# Mutations in a minibinder against a DUF5655 domain-containing protein

The binder covered a surface formed mainly by strands and neighbouring loops of a DUF5655 domain-containing protein from Cytophagales. Isoleucines and leucines lay there among many charged side chains, most of them basic. All structures and binding effects described here were model predictions, and experiments might show otherwise.

Target sequence: MTTVLDGFLNIIKEYTIIQDREDHKIRENKIKIIFSDSTILEATEIEIFSLKKRKYSYQWMDSNFQLLIRWDNALHHKHISSFPHHKHISDEKNIFDSHDISLKEVLEAISAKIKSQSAPPYST

Starting 70-residue binder, the first running best: DRLKFYADIIGMSEKELRESIEKVEEKVGKESLDAKVKERKKEAGLDLDEEEDRPFYAVLLVRMLEDLAQ

Structure prediction before any mutation:
């Protein structure tokens, strides 16, 4: 999990490993990341190797812990086309299609949003 | 019933798992353990009525018991 962060150090102010646990059956990771714009990501992953299955939750929040985007695969939204993978934007009830997203892809999305905030208007 | 299923997933006997739960309940209290279990289920987005989630719950339960026993 932490090796993926090496490609994003330019947007990461600090990070804390809350859980980093692996044995022959499972991997469990939990990391809190504070970005250069003071937004926060809490990343949780659980993988059971024999089942080739994972549970994840990547919750991106502002500095007041208000939801920006959460990507997760909880089995609560059976009617969406990407089930079980989905994302919540700005509000728990605003549910959109997603995919079996990785932490790297989440960091790429966050990096793009942070960099677009620093771009001057009309200068793209 | 469910306890035997969880024990099988993890590779321990039902008796061993029950004793582990009782030991932690004695150490931290039943209400405290129940609250922590509820919190972990919510954090992981687990629904035990979904068969696909039961192996994940078994793993999280054992990990939490190990952490609380220390």
């Amino acid at each position: 999990m932490t090796t993926v962060l090496d490609g994003f150090l330019n947007i990461i102010k600090e990070y804390t490993i809350i859980q980093d646990r692996e044995d022959h059956k499972i991997r469990e990771n939990k990391i809190k990341i504070i970005f250069s714009d003071s937004t926060i990501l809490e990343a949780t992953e659980i993988e059971i190797f024999s089942l080739k299955k994972r549970k994840y939750s990547y919750q991106w929040m502002d500095s007041n812990f208000q939801l920006l985007i959460r990507w997760d695969n909880a089995l609560h939204h059976k009617h969406i086309s990407s089930f079980p993978h989905h994302k919540h934007i700005s509000d728990e009830k605003n549910i959109f299609d997603s995919h079996d997203i990785s932490l790297k892809e989440v960091l790429e999305a966050i990096s793009a949003k942070i960099k677009s905030q620093s771009a001057p208007p009309y200068s793209t | 019933d469910r306890l035997k299923f969880y024990a099988d997933i993890i590779g321990m006997s039902e008796k061993e798992l029950r004793e582990s739960i009782e030991k932690v309940e004695e150490k931290v209290g039943k209400e405290s353990l129940d609250a922590k279990v509820k919190e972990r289920k919510k954090e992981a987005g687990l629904d035990l009525d979904e068969e696909e989630d039961r192996p994940f719950y078994a793993v999280l339960l054992v990990r939490m018991l190990e952490d609380l026993a220390q």

## I10E

Following I10E, the binder was predicted to bind more tightly. In helix 1, isoleucine had offered target K25 only a backbone hydrogen bond. Glutamate formed a salt bridge with that lysine, which probably explained the gain. The mutation was carried forward.

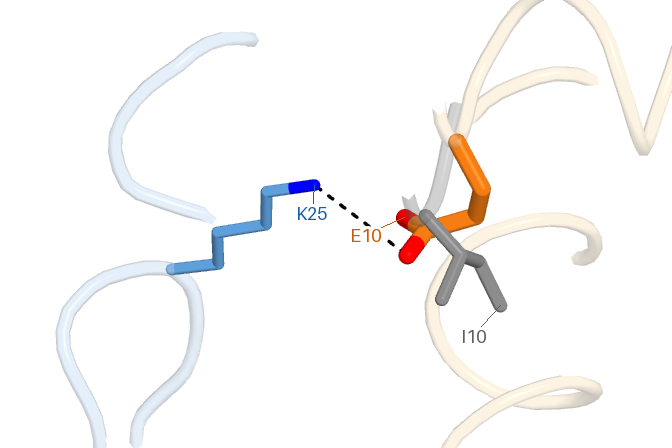
I10E beside target K25, with the old side chain in gray, the new one in orange and the target in blue. Here and below, any dashes link polar atoms that lie close in one sampled model; the description keeps to bonds found in a majority of the models.

## E43D

The binder with E43D was a comparable hit to the running best in the predictions. The shorter acid in helix 3 kept the salt bridge to target K30, suggesting that either length could serve. The running best was unchanged.

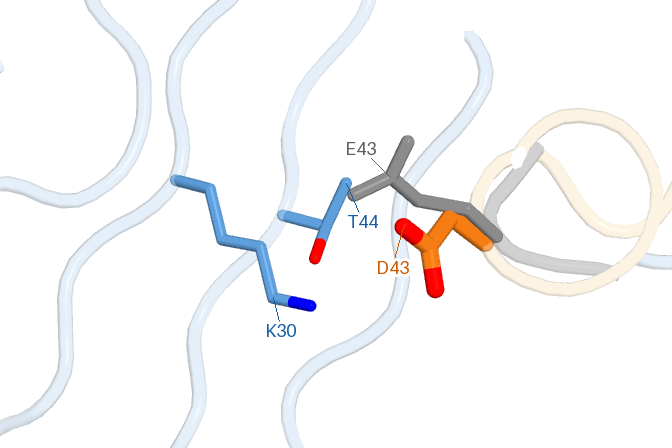
E43D with target K30 and T44.

## V37G/E43D/A44L

The predicted binding outlook for V37G/E43D/A44L was strongly positive. In helix 3, A44 had only grazed target I46 and K55, whereas leucine packed against both and also reached target T44 and Y56. Binder G45 gained a backbone hydrogen bond to target H76. Position 37 made no steady contact with either side chain, and D43 still paired with target K30. The added packing was a plausible explanation, although this variant did not isolate it. All three mutations were carried forward.

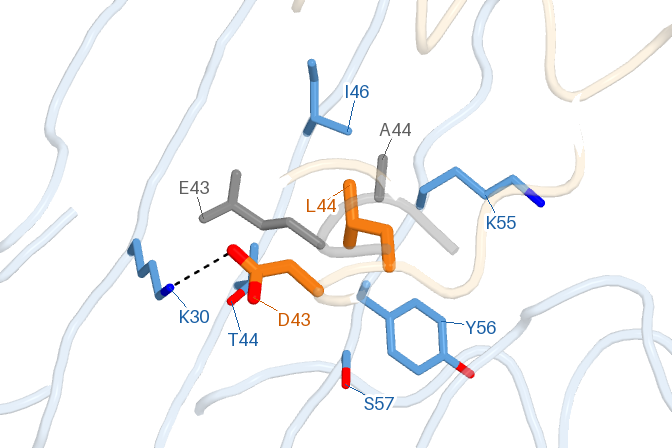
A44L and E43D with target K30, T44, I46, K55 and Y56.

## D43Y/E50N/R63K

When D43Y/E50N/R63K was modelled, it appeared to impair binding severely, and no reliable pose emerged. Binder D43, loop residue E50 and helix 4 residue R63 had formed salt bridges with target K30, K78 and D23, respectively. Two acids were lost and the arginine was shortened, but their effects could not be separated.

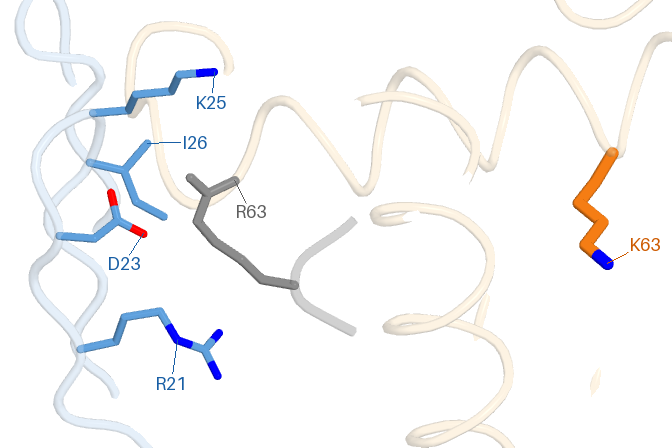
R63K, overlaid on the earlier design's pose, with target R21, D23, K25 and I26.

## F56L

The F56L variant was predicted to bind far less tightly than the running best. In helix 4, phenylalanine had contacted target I46, I48, K53, R54 and K55. Leucine picked up target L51 but lost I46 and R54, suggesting that the broad ring was needed to span the isoleucines and the aliphatic stems of the basic residues.

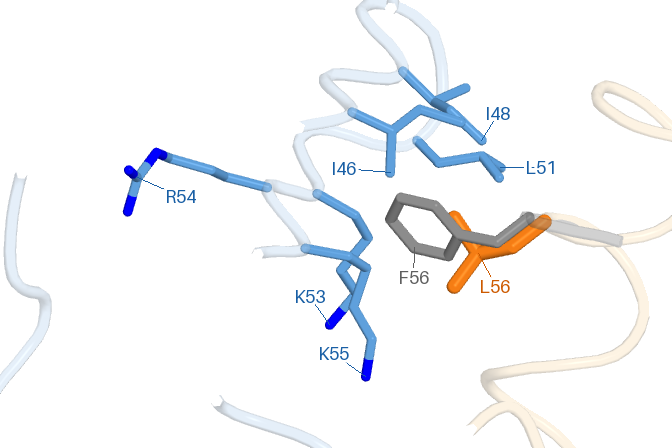
F56L with target I46, I48, L51, K53, R54 and K55.

## D43F

In the model, binding after D43F moved sharply downward, and the binder could not be placed with confidence. Phenylalanine could not replace the salt bridge to target K30. Since both acids had been tolerated, the lost charge or the added bulk was probably responsible.

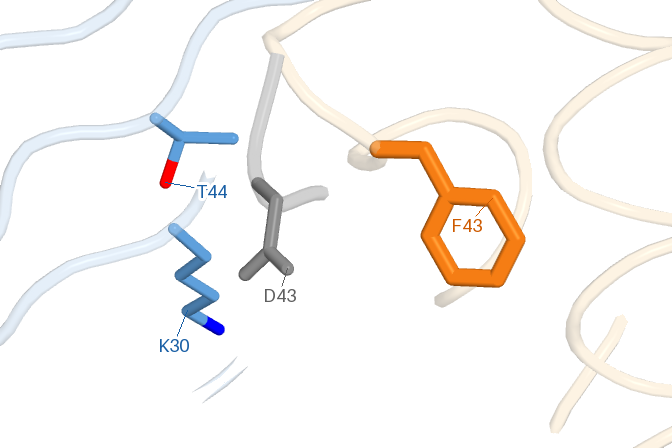
D43F with target K30 and T44.

## L44W/E50I/E52H

Following L44W/E50I/E52H, predicted binding was much weaker, with no dependable pose. Tryptophan may have crowded the space leucine filled near target T44 and I46. The other mutations removed the acids paired with target K78 and K53, so no single cause could be assigned.

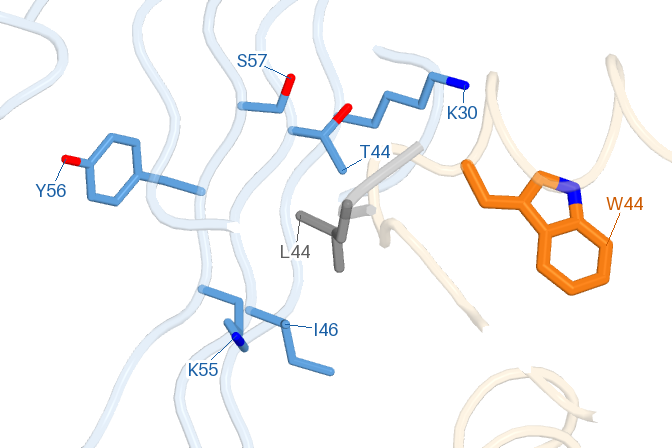
L44W, overlaid on the earlier design's pose, with target T44, I46, K55 and Y56.

## L60K

The binder with L60K was a far weaker predicted hit, and its placement was uncertain. Leucine in helix 4 had packed against target E28 and I46. Although lysine could in principle pair with E28, its charge probably suited the nonpolar contact with I46 poorly.

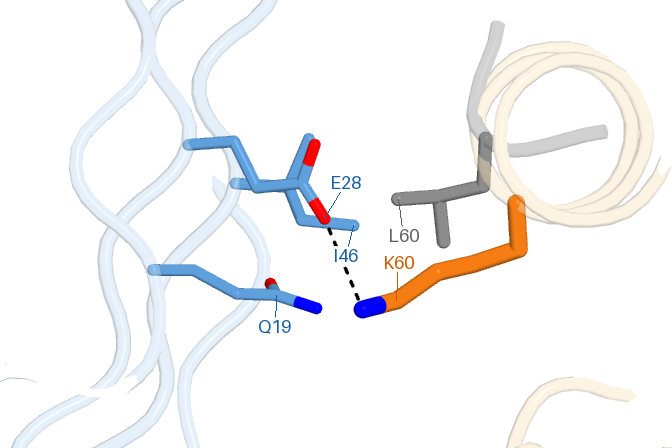
L60K with target Q19, E28 and I46.

## L44A

The computed binding outlook for L44A was strongly negative. Alanine gave up the packing on target T44 and Y56 and only brushed I46 and K55, while binder G45 lost its hydrogen bond to target H76. This single reversion supported L44 as a major contributor to the earlier gain from three mutations.

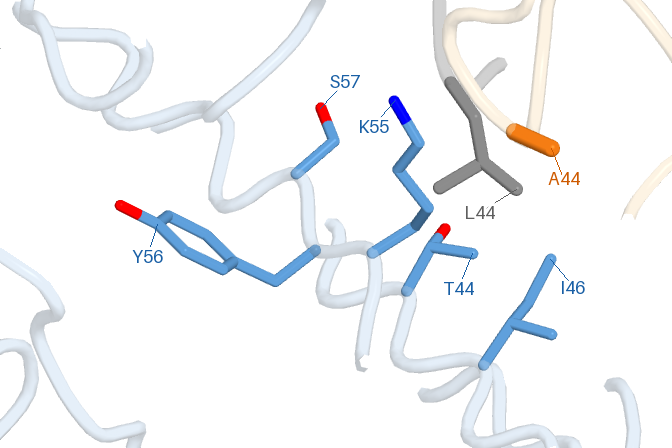
L44A with target T44, I46, K55 and Y56.

## K30Y

Modelling K30Y indicated greatly impaired binding and gave no trustworthy pose. The binder's own K30, in helix 3, had made no steady contact with the target, so the contacts did not explain the result.

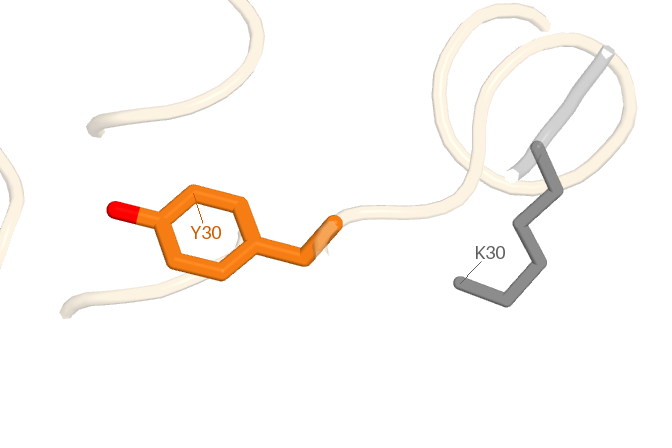
Binder K30Y, overlaid on the earlier design's pose, with no target residue close enough to draw.

## D43L/L44F/E50I

The D43L/L44F/E50I variant was expected to bind much less tightly, and its pose was unresolved. It removed the acids facing target K30 and K78 and put a ring where leucine had packed on target T44, I46, K55 and Y56. The extra hydrophobic surface apparently could not offset lost charge pairing or a poorer fit.

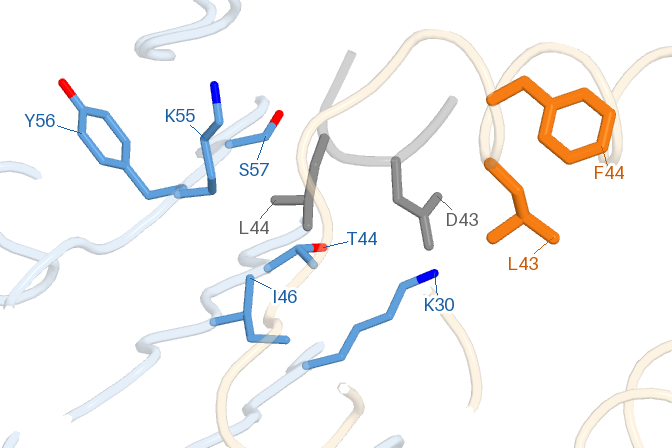
L44F and D43L, overlaid on the earlier design's pose, with target K30, T44, I46, K55 and Y56.

## R63L

Predicted binding fell steeply after R63L. Leucine preserved arginine's packing on target R21 and I26 and added a contact with target E28, but it could not form the salt bridge to D23. That pairing seemed to matter more than the new contacts, which included a salt bridge from binder E39 to target K30.

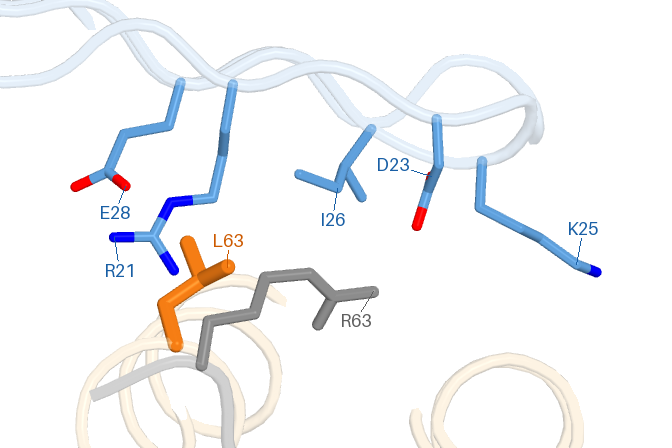
R63L with target R21, D23, I26 and E28.

## E52D

Following E52D, the binder was predicted to bind far more weakly. Glutamate in helix 4 had formed a salt bridge with target K53, whereas aspartate, probably too short to reach, lay against target L75. Helix 3 contacts also changed: binder D43 lost its salt bridge, and L44 lost its packing on target T44 and K55.

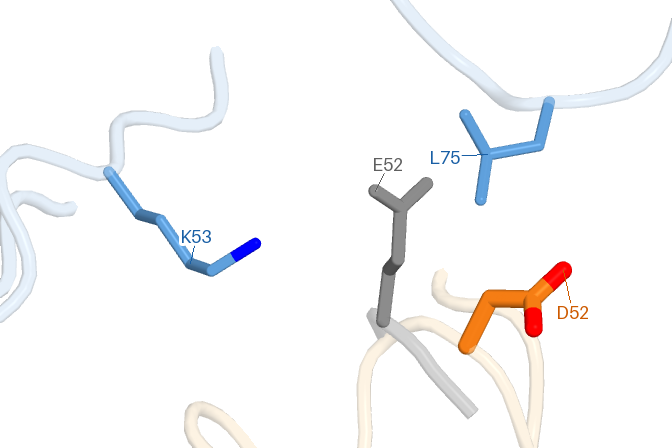
E52D with target K53 and L75.

## E10S/D43I/L44A

The binder with E10S/D43I/L44A was a much weaker hit in the model. Serine and isoleucine gave up the salt bridges to target K25 and K30, and alanine again barely reached target I46 and K55. L44A alone had caused a large predicted loss, so the cost of the other two was unclear.

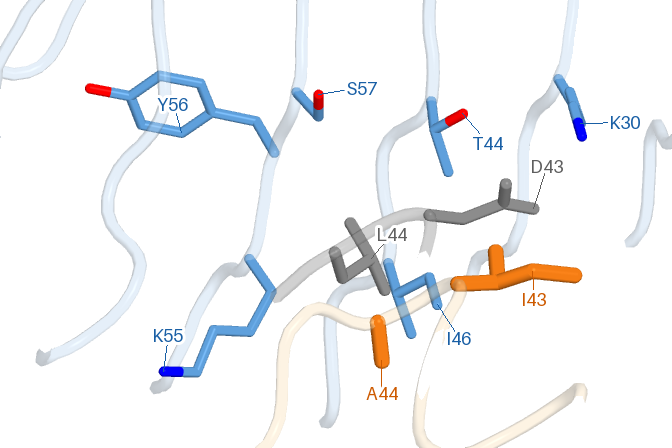
L44A and D43I with target K30, T44, I46, K55 and Y56.

## L60Y

The modelled binding outlook for L60Y was markedly negative. Tyrosine packed on target E28 and I46 just as leucine had, so these contacts did not account for the loss. The ring may have fitted poorly, and binder R63 now lay close to the like charge of target R21.

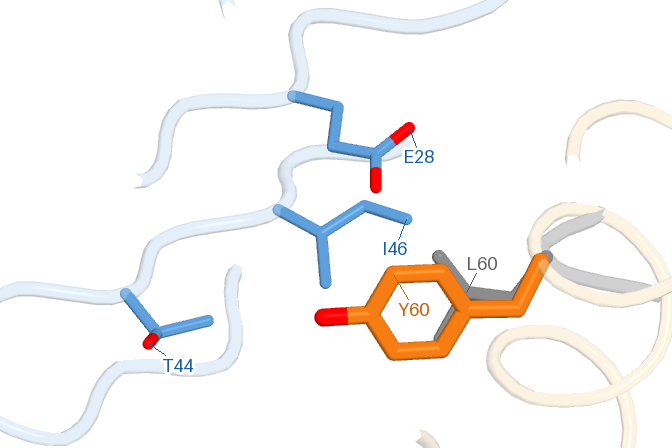
L60Y with target E28, T44 and I46.

## L60V

In the model, L60V appeared to weaken binding greatly. Valine lost target E28 and scarcely reached I46, and the salt bridge from binder R40 to E28 disappeared. With the lysine and tyrosine results, this suggested that position 60 needed a nonpolar side chain of leucine's size and shape.

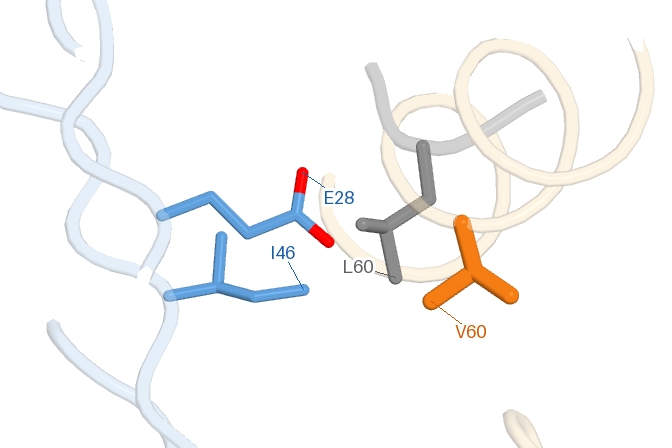
L60V with target E28 and I46.

## S20K

The S20K variant was predicted to bind more tightly than the running best. Neither side chain at this helix 2 position made steady contact with the target, so the interface offered no explanation. Lysine generally favors helices more than serine does and may have stabilized the binder. The mutation was carried forward.

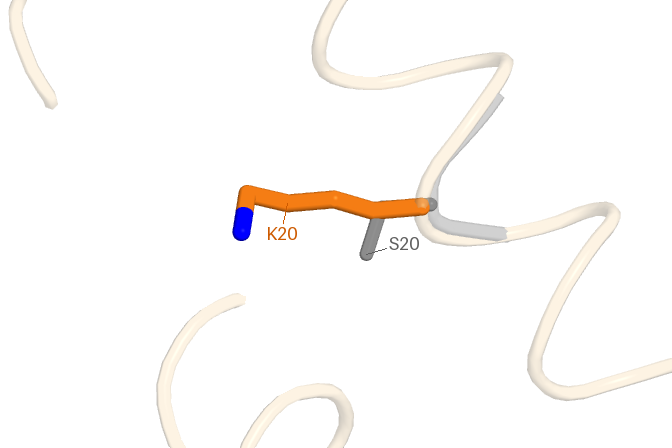
S20K, with no target residue near enough to be drawn.

## E10D/R40L/L60M

Computed binding dropped sharply after E10D/R40L/L60M. D10 left target K25, hydrogen-bonding to target S50 and packing on L51 instead. L40 lost arginine's salt bridge to target E28 and only skimmed I46, while M60 kept none of leucine's steady contacts. The binder appeared to have shifted, though no one mutation could be blamed.

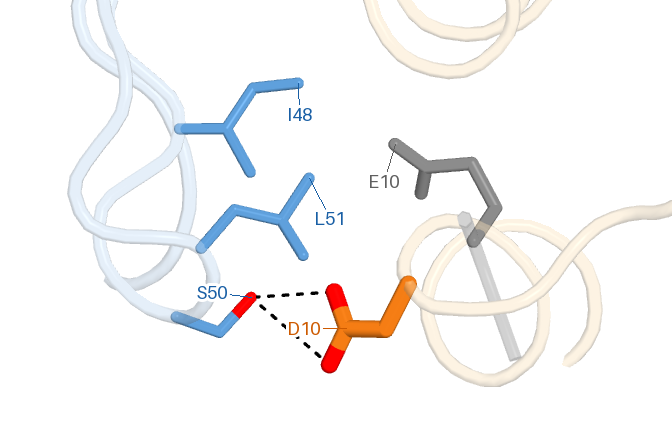
E10D, with the old binder overlaid on the new pose, beside target I48, S50 and L51.

## The best design and what the target favored

The best design carried I10E/S20K/V37G/E43D/A44L. It had a confidently modelled interface and was predicted to bind far better than the starting binder.

Final sequence: DRLKFYADIEGMSEKELREKIEKVEEKVGKESLDAKGKERKKDLGLDLDEEEDRPFYAVLLVRMLEDLAQ

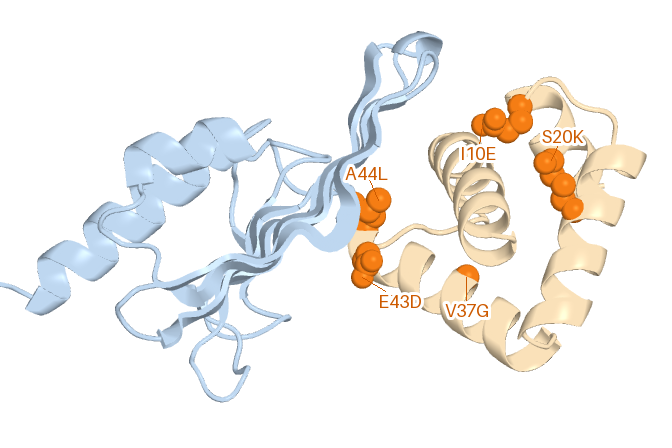
The final complex, with the target in pale blue, the binder in pale orange and the side chains that differ from the start as orange spheres.

The predictions favored a closely fitted nonpolar center, with binder L44, F56 and L60 converging on target I46. Leucine was preferred to alanine at 44, phenylalanine to leucine at 56, and leucine to valine, tyrosine or lysine at 60. Aromatic residues at 44 also fared badly, but were tried only alongside other mutations.

Around that center, the predictions favored complementary charges: binder E10 for target K25, either acid at 43 for target K30, the full reach of E52 for target K53, and R63 for target D23. Binder R40, E50, D53 and D67 paired with target E28, K78, K55 and R21, respectively, although none was mutated alone. The modelled outcomes argued against trading these salt bridges for hydrophobic contacts, shrinking the central side chains, or assuming that positions away from the interface could be changed freely.